User: How does a small helical binder grip a site that mixes hydrophobic side chains with polar groups and exposed backbone? It has to cover the greasy parts without stranding groups that need hydrogen bonds. The target is an NTF2 domain-containing protein from Reduviidae, possibly just one domain of it.

Target: MLTEIEKNWVSDLLKTLELDDLIELAKTCTSGAIQTSSTNDSINAILLHSPDIRSLLMRKKITRNVLFKYLHSRNISFPGNSEKSVLVDLVINFWNKACIAVDYQNEKKEASQIPQDHSLGRMAITFAEWVYNRINAIVLQDVNKQSNINNLEILKEEDFWCDAKLYVKLTQGSNVIADYSSEGSKECFALIRQICQEHSLLFSPNLCEEGTRGISEPHGVVLIMSCGTLHSANGRHCVGLYEQIFGLIKDPISDSNWKIKGSKLALRSQDVKCVPALPQENQLFLSID

Starting minibinder: SGSKIQAIIRLRVLVASARDQGENHEVMSKFVVNQLAYYLEKYKDDPEFQKRLIEEFIREARESLSPEQAKKRIEILEEKLS

Predicted structure:
Amino acid sequence: MLTEIEKNWVSDLLKTLELDDLIELAKTCTSGAIQTSSTNDSINAILLHSPDIRSLLMRKKITRNVLFKYLHSRNISFPGNSEKSVLVDLVINFWNKACIAVDYQNEKKEASQIPQDHSLGRMAITFAEWVYNRINAIVLQDVNKQSNINNLEILKEEDFWCDAKLYVKLTQGSNVIADYSSEGSKECFALIRQICQEHSLLFSPNLCEEGTRGISEPHGVVLIMSCGTLHSANGRHCVGLYEQIFGLIKDPISDSNWKIKGSKLALRSQDVKCVPALPQENQLFLSID
Amino acid sequence: SGSKIQAIIRLRVLVASARDQGENHEVMSKFVVNQLAYYLEKYKDDPEFQKRLIEEFIREARESLSPEQAKKRIEILEEKLS
Repeated sequence: MLTEIEKNWVSDLLKTLELDDLIELAKTCTSGAIQTSSTNDSINAILLHSPDIRSLLMRKKITRNVLFKYLHSRNISFPGNSEKSVLVDLVINFWNKACIAVDYQNEKKEASQIPQDHSLGRMAITFAEWVYNRINAIVLQDVNKQSNINNLEILKEEDFWCDAKLYVKLTQGSNVIADYSSEGSKECFALIRQICQEHSLLFSPNLCEEGTRGISEPHGVVLIMSCGTLHSANGRHCVGLYEQIFGLIKDPISDSNWKIKGSKLALRSQDVKCVPALPQENQLFLSID
Repeated sequence: SGSKIQAIIRLRVLVASARDQGENHEVMSKFVVNQLAYYLEKYKDDPEFQKRLIEEFIREARESLSPEQAKKRIEILEEKLS
């Protein structure tokens, strides 16, 4: 079974294949058990039914040309006469280099001496304050065009991975008012901007252990969970509550910068009855997918 | 800095936002006071800014809430800081 990180890497490569090739590859990976008709369904079937990365990349439909294009798009040098097995090794090594920051920190031993619970909790709170300050700046700059507030840093598309996914659900009581999704760094940023500007929305995270938590996942993924109140910039009143999960992966190219790989945002139009607090972690994880 | 400006703006919005909550006023007051406490710890090396944060809390409560609501919110602040 591929990990979530491996699924993301492989998905980027699989998206370069033609639909017919994806359908046939999905059939091969499932021993004929699953027939698919779309790109997304075919990729999902391939990812779920592949035992490991190397066996998948060695499949006949993953040609030398596919691997060439992928490596070239990532500016990786290689001899033009390289055999497929060498190209597969280069792709796997490139993906493994995305985790080099972990090995470097272990060699220094400084990261291993930080208490894990306190370190993740501090990271989560620091990230939550950082991200919502930048989200809120979008609205604050609109409302205060003639003030020094124009110098606030805003969230950027570069804060997302190029294949990031964002899901946003707006509810009132038991009614789903809106359900949004986006894929891609530009599209995820645009969706956040659209929602915030449309409602003049400001986020106020509960910056404490009860309202902000971090969990380390395998293969270099960090989940940040945040909850808090929602406010209207126009009326300065509370309009509801939010809960959000961020999946972060470290960008080794940008000197240990953490970027958003995925996020689910729930916005609830309601009165505040209790101090915002995160639910049990297992319940929150089950709702990510 | 931009971080301190954002802290002041966030605090002002939070302090004002529960003026009509009735029984929820105490819940919002606890939440708002906890967020001020976060900033006081974050800026523990800047006592002038800590003082400004507390002054902005009190001023905004008195300007945006009824006298009874403002008194209650300030009492919760004083209890937290003691």

Reply: It needs the right chemistry at each part of a surface built from helices, strands and loops. All structures and binding changes here are computed predictions, not laboratory measurements. Each trial is compared with the baseline, the best design so far. The binder has 82 residues, so any higher residue number belongs to the target.

User: If Phe31 to Tyr were adopted, would it be worth keeping?

Reply: Yes, predicted binding improves. On the binder's second helix, Phe31 rests against the target's Pro205, Asn206, Thr229 and Pro276. Tyrosine keeps most of that packing, reaches Val275 and hydrogen bonds to Ser204 and Thr229. Its hydroxyl seems to suit this partly polar pocket. Tyr31 joins the baseline.

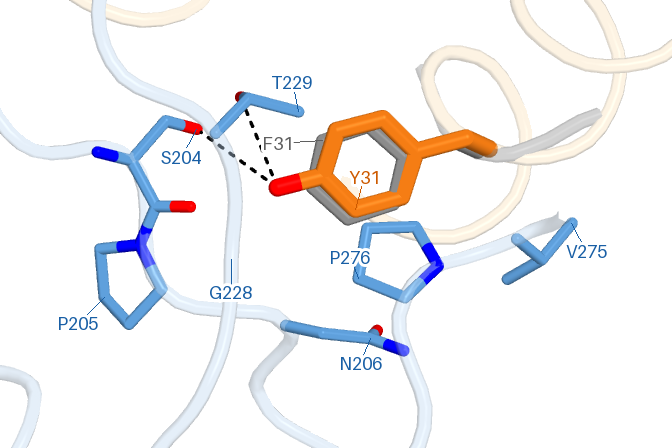
Phe31 to Tyr, with the old side chain gray, the new one orange, and target residues including Ser204 and Thr229 blue. The close-ups each come from a single predicted structure, whose polar contacts are dashed; the discussion ignores those that don't recur across predictions.

User: Does Ile5 to Phe with Tyr38 to Gly give a stronger binder or a weaker one?

Reply: A far weaker one, by prediction. In the baseline, Ile5 on the first helix meets Leu152, while Tyr38 on the second covers Ile125 and Leu207 and hydrogen bonds to Glu129. The variant cannot be placed reliably on the target. Glycine removes the ring and may loosen the helix, but either edit could contribute.

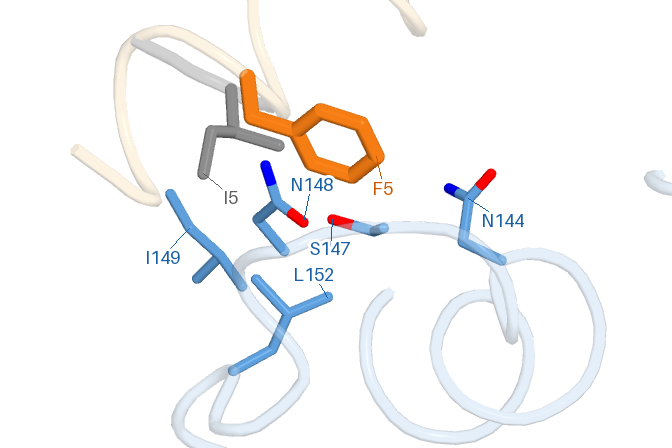
Ile5 to Phe, with target Asn148, Ile149 and Leu152.

User: What would you anticipate from Gln6 to Met?

Reply: Essentially no change in predicted binding. Gln6, on the first helix, touches Asn133 and Leu152 and hydrogen bonds to the Asn133 backbone. Methionine gives up that bond but adds contact with Asn136 and Leu140, apparently an even trade. The baseline keeps glutamine.

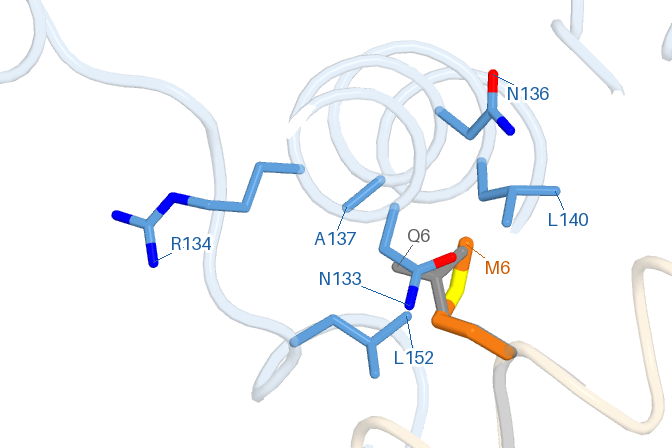
Gln6 to Met, with target Asn133, Asn136, Leu140 and Leu152.

User: Would Gln21 to Ser with Lys42 to Tyr hurt binding?

Reply: Yes, it's predicted to hurt badly. Gln21 only grazes Cys238, and serine finds no lasting partner. Lys42, on the second helix, forms a salt bridge with Glu129, which tyrosine merely brushes. Binder Tyr38 also loses its packing against Glu129. The lost charge pair is a plausible cause, though the edits are not separated.

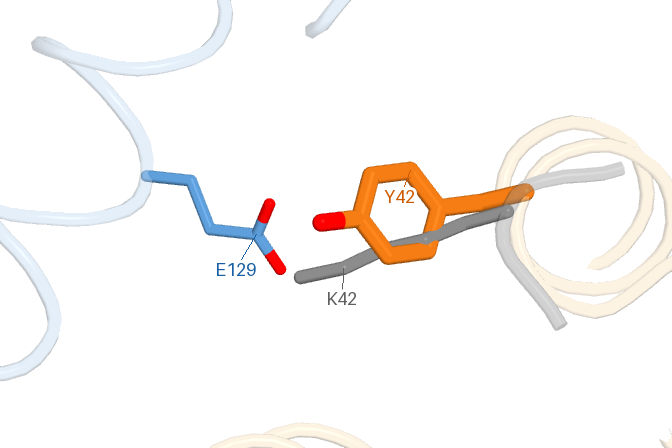
Lys42 to Tyr, with target Glu129.

User: Would Ile5 to Leu with Ile9 to Ala make the binder better?

Reply: Probably not; predicted binding is far worse. These first-helix isoleucines lie against Leu152 and Leu140, respectively. Leu5 only skims Asn148, and Ala9 makes no consistent contact. Together the edits appear to uncover a hydrophobic patch.

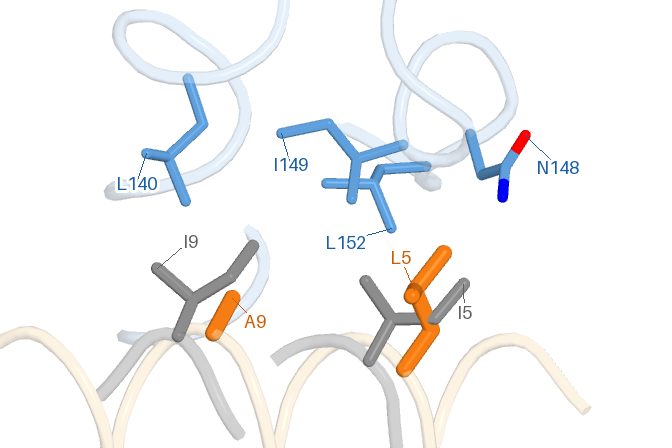
Ile5 to Leu and Ile9 to Ala, with target Leu140, Asn148, Ile149 and Leu152.

User: Would Tyr38 to Arg be worth adopting?

Reply: No, predicted binding declines sharply. Arginine might look like a natural partner for Glu129, but the variant has no dependable bound arrangement. Tyrosine offers both a hydrogen bond to Glu129 and a flat surface for Ile125 and Leu207, which a flexible, charged chain probably cannot match.

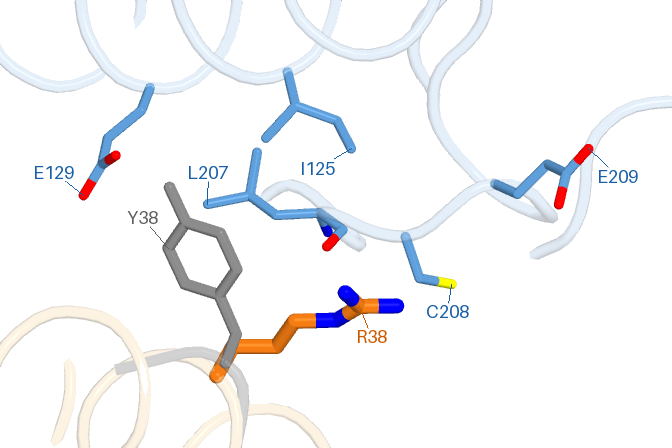
Tyr38 to Arg, with target Ile125, Glu129 and Leu207.

User: Is the binder stronger or weaker with Ser3 to Asp and Ala16 to Lys?

Reply: Neither; it is predicted to bind equivalently. Both sit on the first helix. Position 3 stays at the fringe of Asn133, and Lys16 leans against Arg236 as alanine does. Binder Gln21 gains a hydrogen bond to the Val272 backbone, while binder Glu60 loses its salt bridge to Arg236, changes that may cancel. Neither edit is kept.

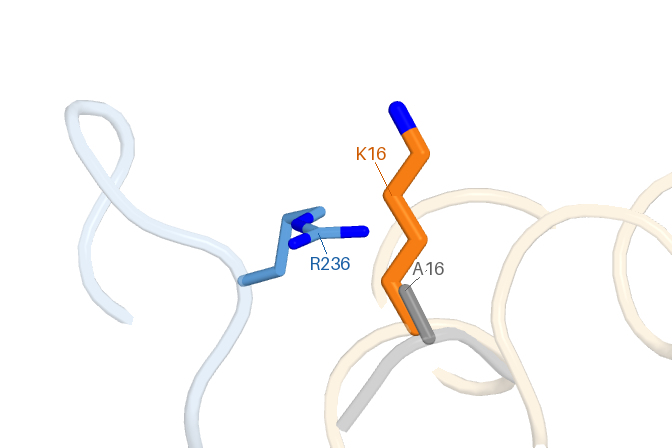
Ala16 to Lys, with target Arg236.

User: What do you expect from Ile5 to Glu with Ala18 to Gly?

Reply: A decline in predicted binding. Isoleucine's packing against Leu152 gives way to glancing contact with Ile149 and Leu152, poor company for a carboxylate. Position 18 has no regular target contact either way, but glycine could destabilize the first helix, so both edits are suspects.

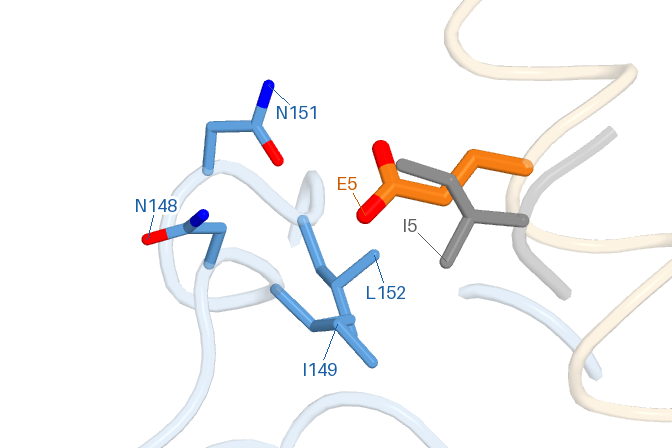
Ile5 to Glu, with target Ile149 and Leu152.

User: Would Ser17 to Pro hurt how the binder sticks?

Reply: Yes, it's predicted to hurt. Ser17, on the first helix, hydrogen bonds to His231 and sits against His237. Proline loses that bond and only brushes Arg236, His237 and Cys238. Lacking a backbone NH, it may also distort the helix, which would fit the contacts lost at binder Ile5, Gln6 and Arg10.

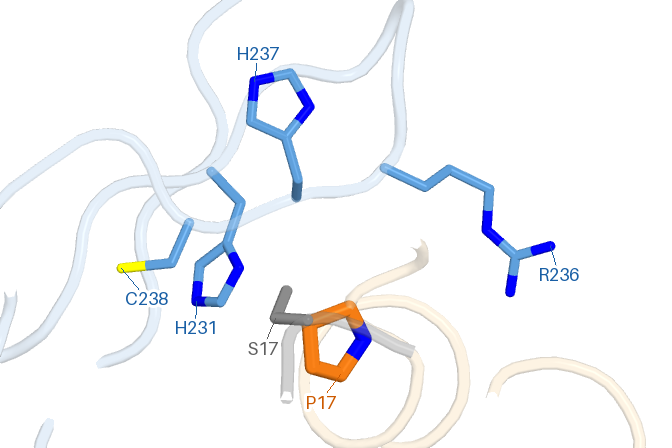
Ser17 to Pro, with target His231, Arg236, His237 and Cys238.

User: Would Gln6 to Met with Met28 to Tyr make the binder better?

Reply: Probably, yes; predicted binding improves. Met6 again trades a hydrogen bond for wider packing. On the second helix, Met28 hardly reaches His231, whereas Tyr28 settles against Val272. Since Met6 alone is neutral on this same baseline, the gain likely comes from Tyr28, alone or in concert with it. Both enter the baseline.

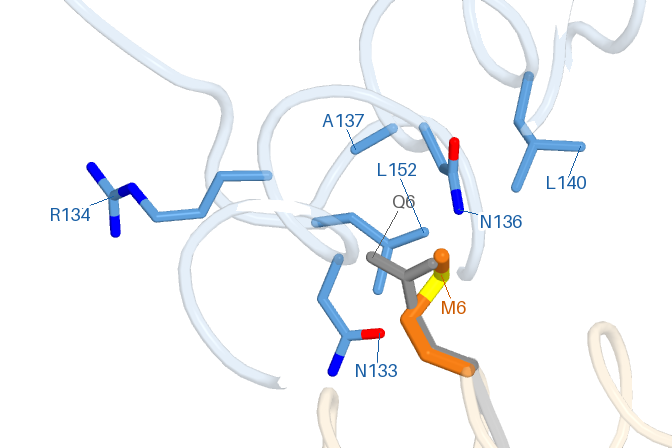
Gln6 to Met, with target Asn133, Asn136, Leu140 and Leu152.

User: Would Arg59 to Glu with Arg73 to Met be worth keeping?

Reply: Yes, modelled binding improves, and both are carried forward. These positions, on the third and fourth helices, have no persistent target contact before or after. Elsewhere, binder Leu14 meets His231 and Arg19 hydrogen bonds to the Arg236 backbone, although Arg12 comes near that residue's like charge. The contacts offer no direct explanation.

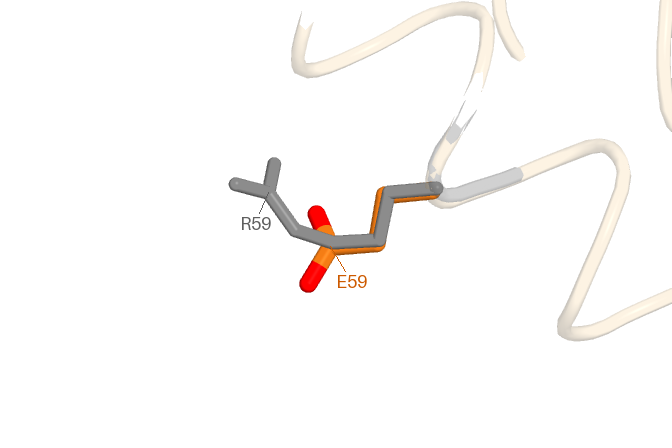
Arg59 to Glu, with no target residue close enough to be drawn.

User: Does Arg19 to Leu make a stronger binder or a weaker one?

Reply: Neither, by prediction. Arg19, on the first helix, hydrogen bonds to the backbone of Gly235 and Arg236. Leucine loses touch with the target, but binder Ser17 gains a backbone hydrogen bond with Arg236, perhaps compensating. Arg19 stays.

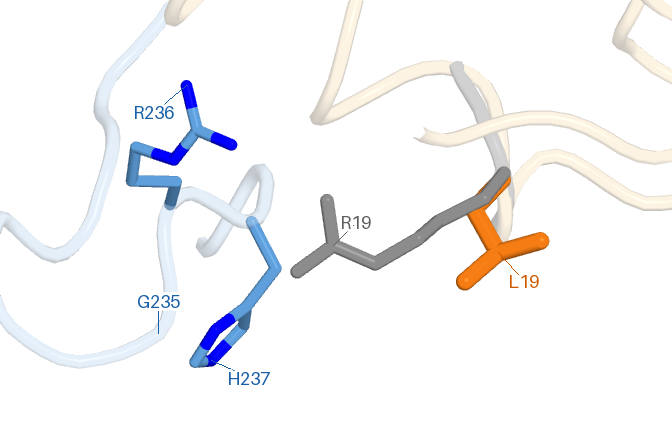
Arg19 to Leu, with target Gly235, Arg236 and His237.

User: What would you anticipate from Arg10 to Glu with Tyr38 to Arg?

Reply: A predicted decline. Arg10, on the first helix, hydrogen bonds to Ser204 and the Pro205 backbone; glutamate instead bonds to Asn136 and touches Leu140. Arg38 retains contact with Leu207 but loses Ile125 and Glu129, forming no salt bridge. Arg38 is harmful alone on an earlier baseline, so Glu10's share is unclear.

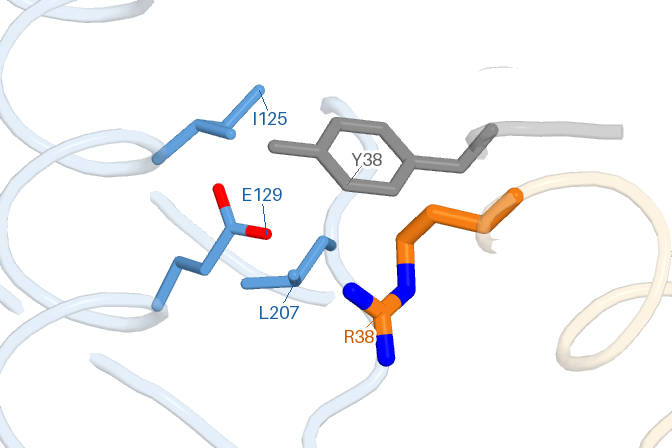
Tyr38 to Arg, with target Ile125, Glu129 and Leu207.

User: Would Tyr28 to Phe with Tyr31 to Phe hurt binding?

Reply: No, no real effect is predicted. Phe28 stays against Val272 and adds Cys238. Phe31 keeps the ring's packing but loses the hydrogen bonds to Ser204 and Thr229. Given the earlier benefit of Tyr31, either Phe28 offsets a loss or the hydroxyl matters less in this baseline. Both tyrosines stay.

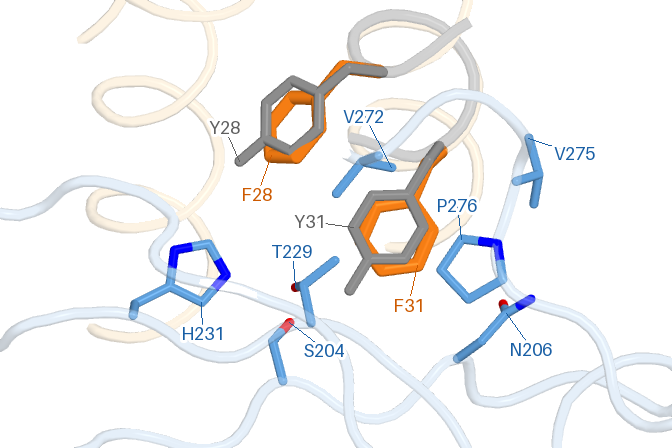
Tyr28 to Phe and Tyr31 to Phe, with target Ser204, Thr229, Val272 and Val275.

User: Would Arg19 to Gln make the binder better?

Reply: Probably not; predicted binding looks unchanged. Glutamine exchanges the hydrogen bonds to Gly235 and Arg236 for contact with His237. As leucine is also tolerated, those bonds seem dispensable. The edit is not kept.

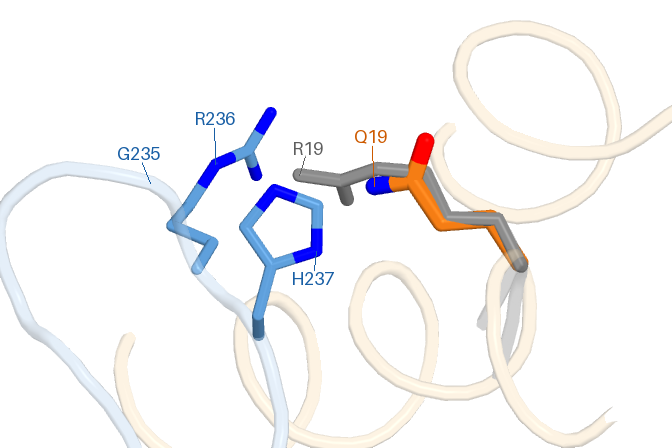
Arg19 to Gln, with target Gly235, Arg236 and His237.

User: Which design comes out best overall?

Reply: The one carrying Gln6 to Met, Met28 to Tyr, Phe31 to Tyr, Arg59 to Glu and Arg73 to Met. It is predicted to bind far better than the start, with a confidently modelled interface.

Final design: SGSKIMAIIRLRVLVASARDQGENHEVYSKYVVNQLAYYLEKYKDDPEFQKRLIEEFIEEARESLSPEQAKKMIEILEEKLS

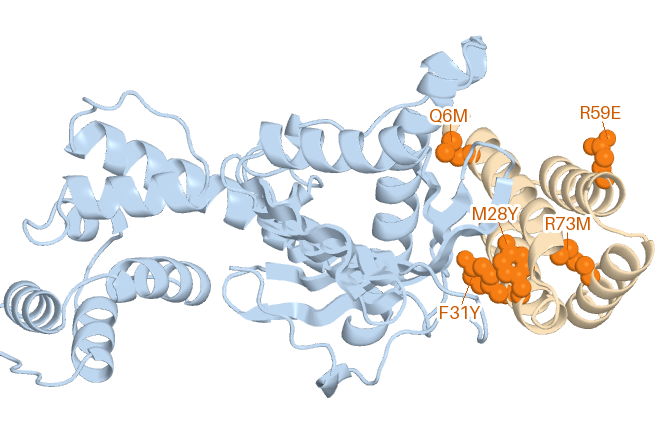
The final complex, with the target pale blue, the binder pale orange, and side chains that differ from the start as orange spheres.

User: What does this target want from a binder?

Reply: The predictions favor hydrophobic packing interspersed with polar partners, mostly along the binder's first two helices. On the first, Ile5 and Ile9, joined by Met6, cover the target's Leu152 and Leu140. Arg10 hydrogen bonds to Ser204 and Pro205, Val13 and Leu14 lie against His231, and the small, polar Ser17 bonds to that histidine.

On the second, they favor an aromatic ring at 28 against Val272 and another at 31, where tyrosine can also bond to Ser204 and Thr229. Tyr38 covers Ile125 and Leu207 and shares Glu129 with the positively charged Lys42. Positions 3, 16 and 19 tolerate the substitutions tried, and Glu59 with Met73 appears to help indirectly.

The predictions argue against arginine at 38 and proline at 17. With less certainty, because the evidence comes from paired edits, they also argue against replacing Ile5, shrinking Ile9, removing the charge at 42, or putting glycine into these helices.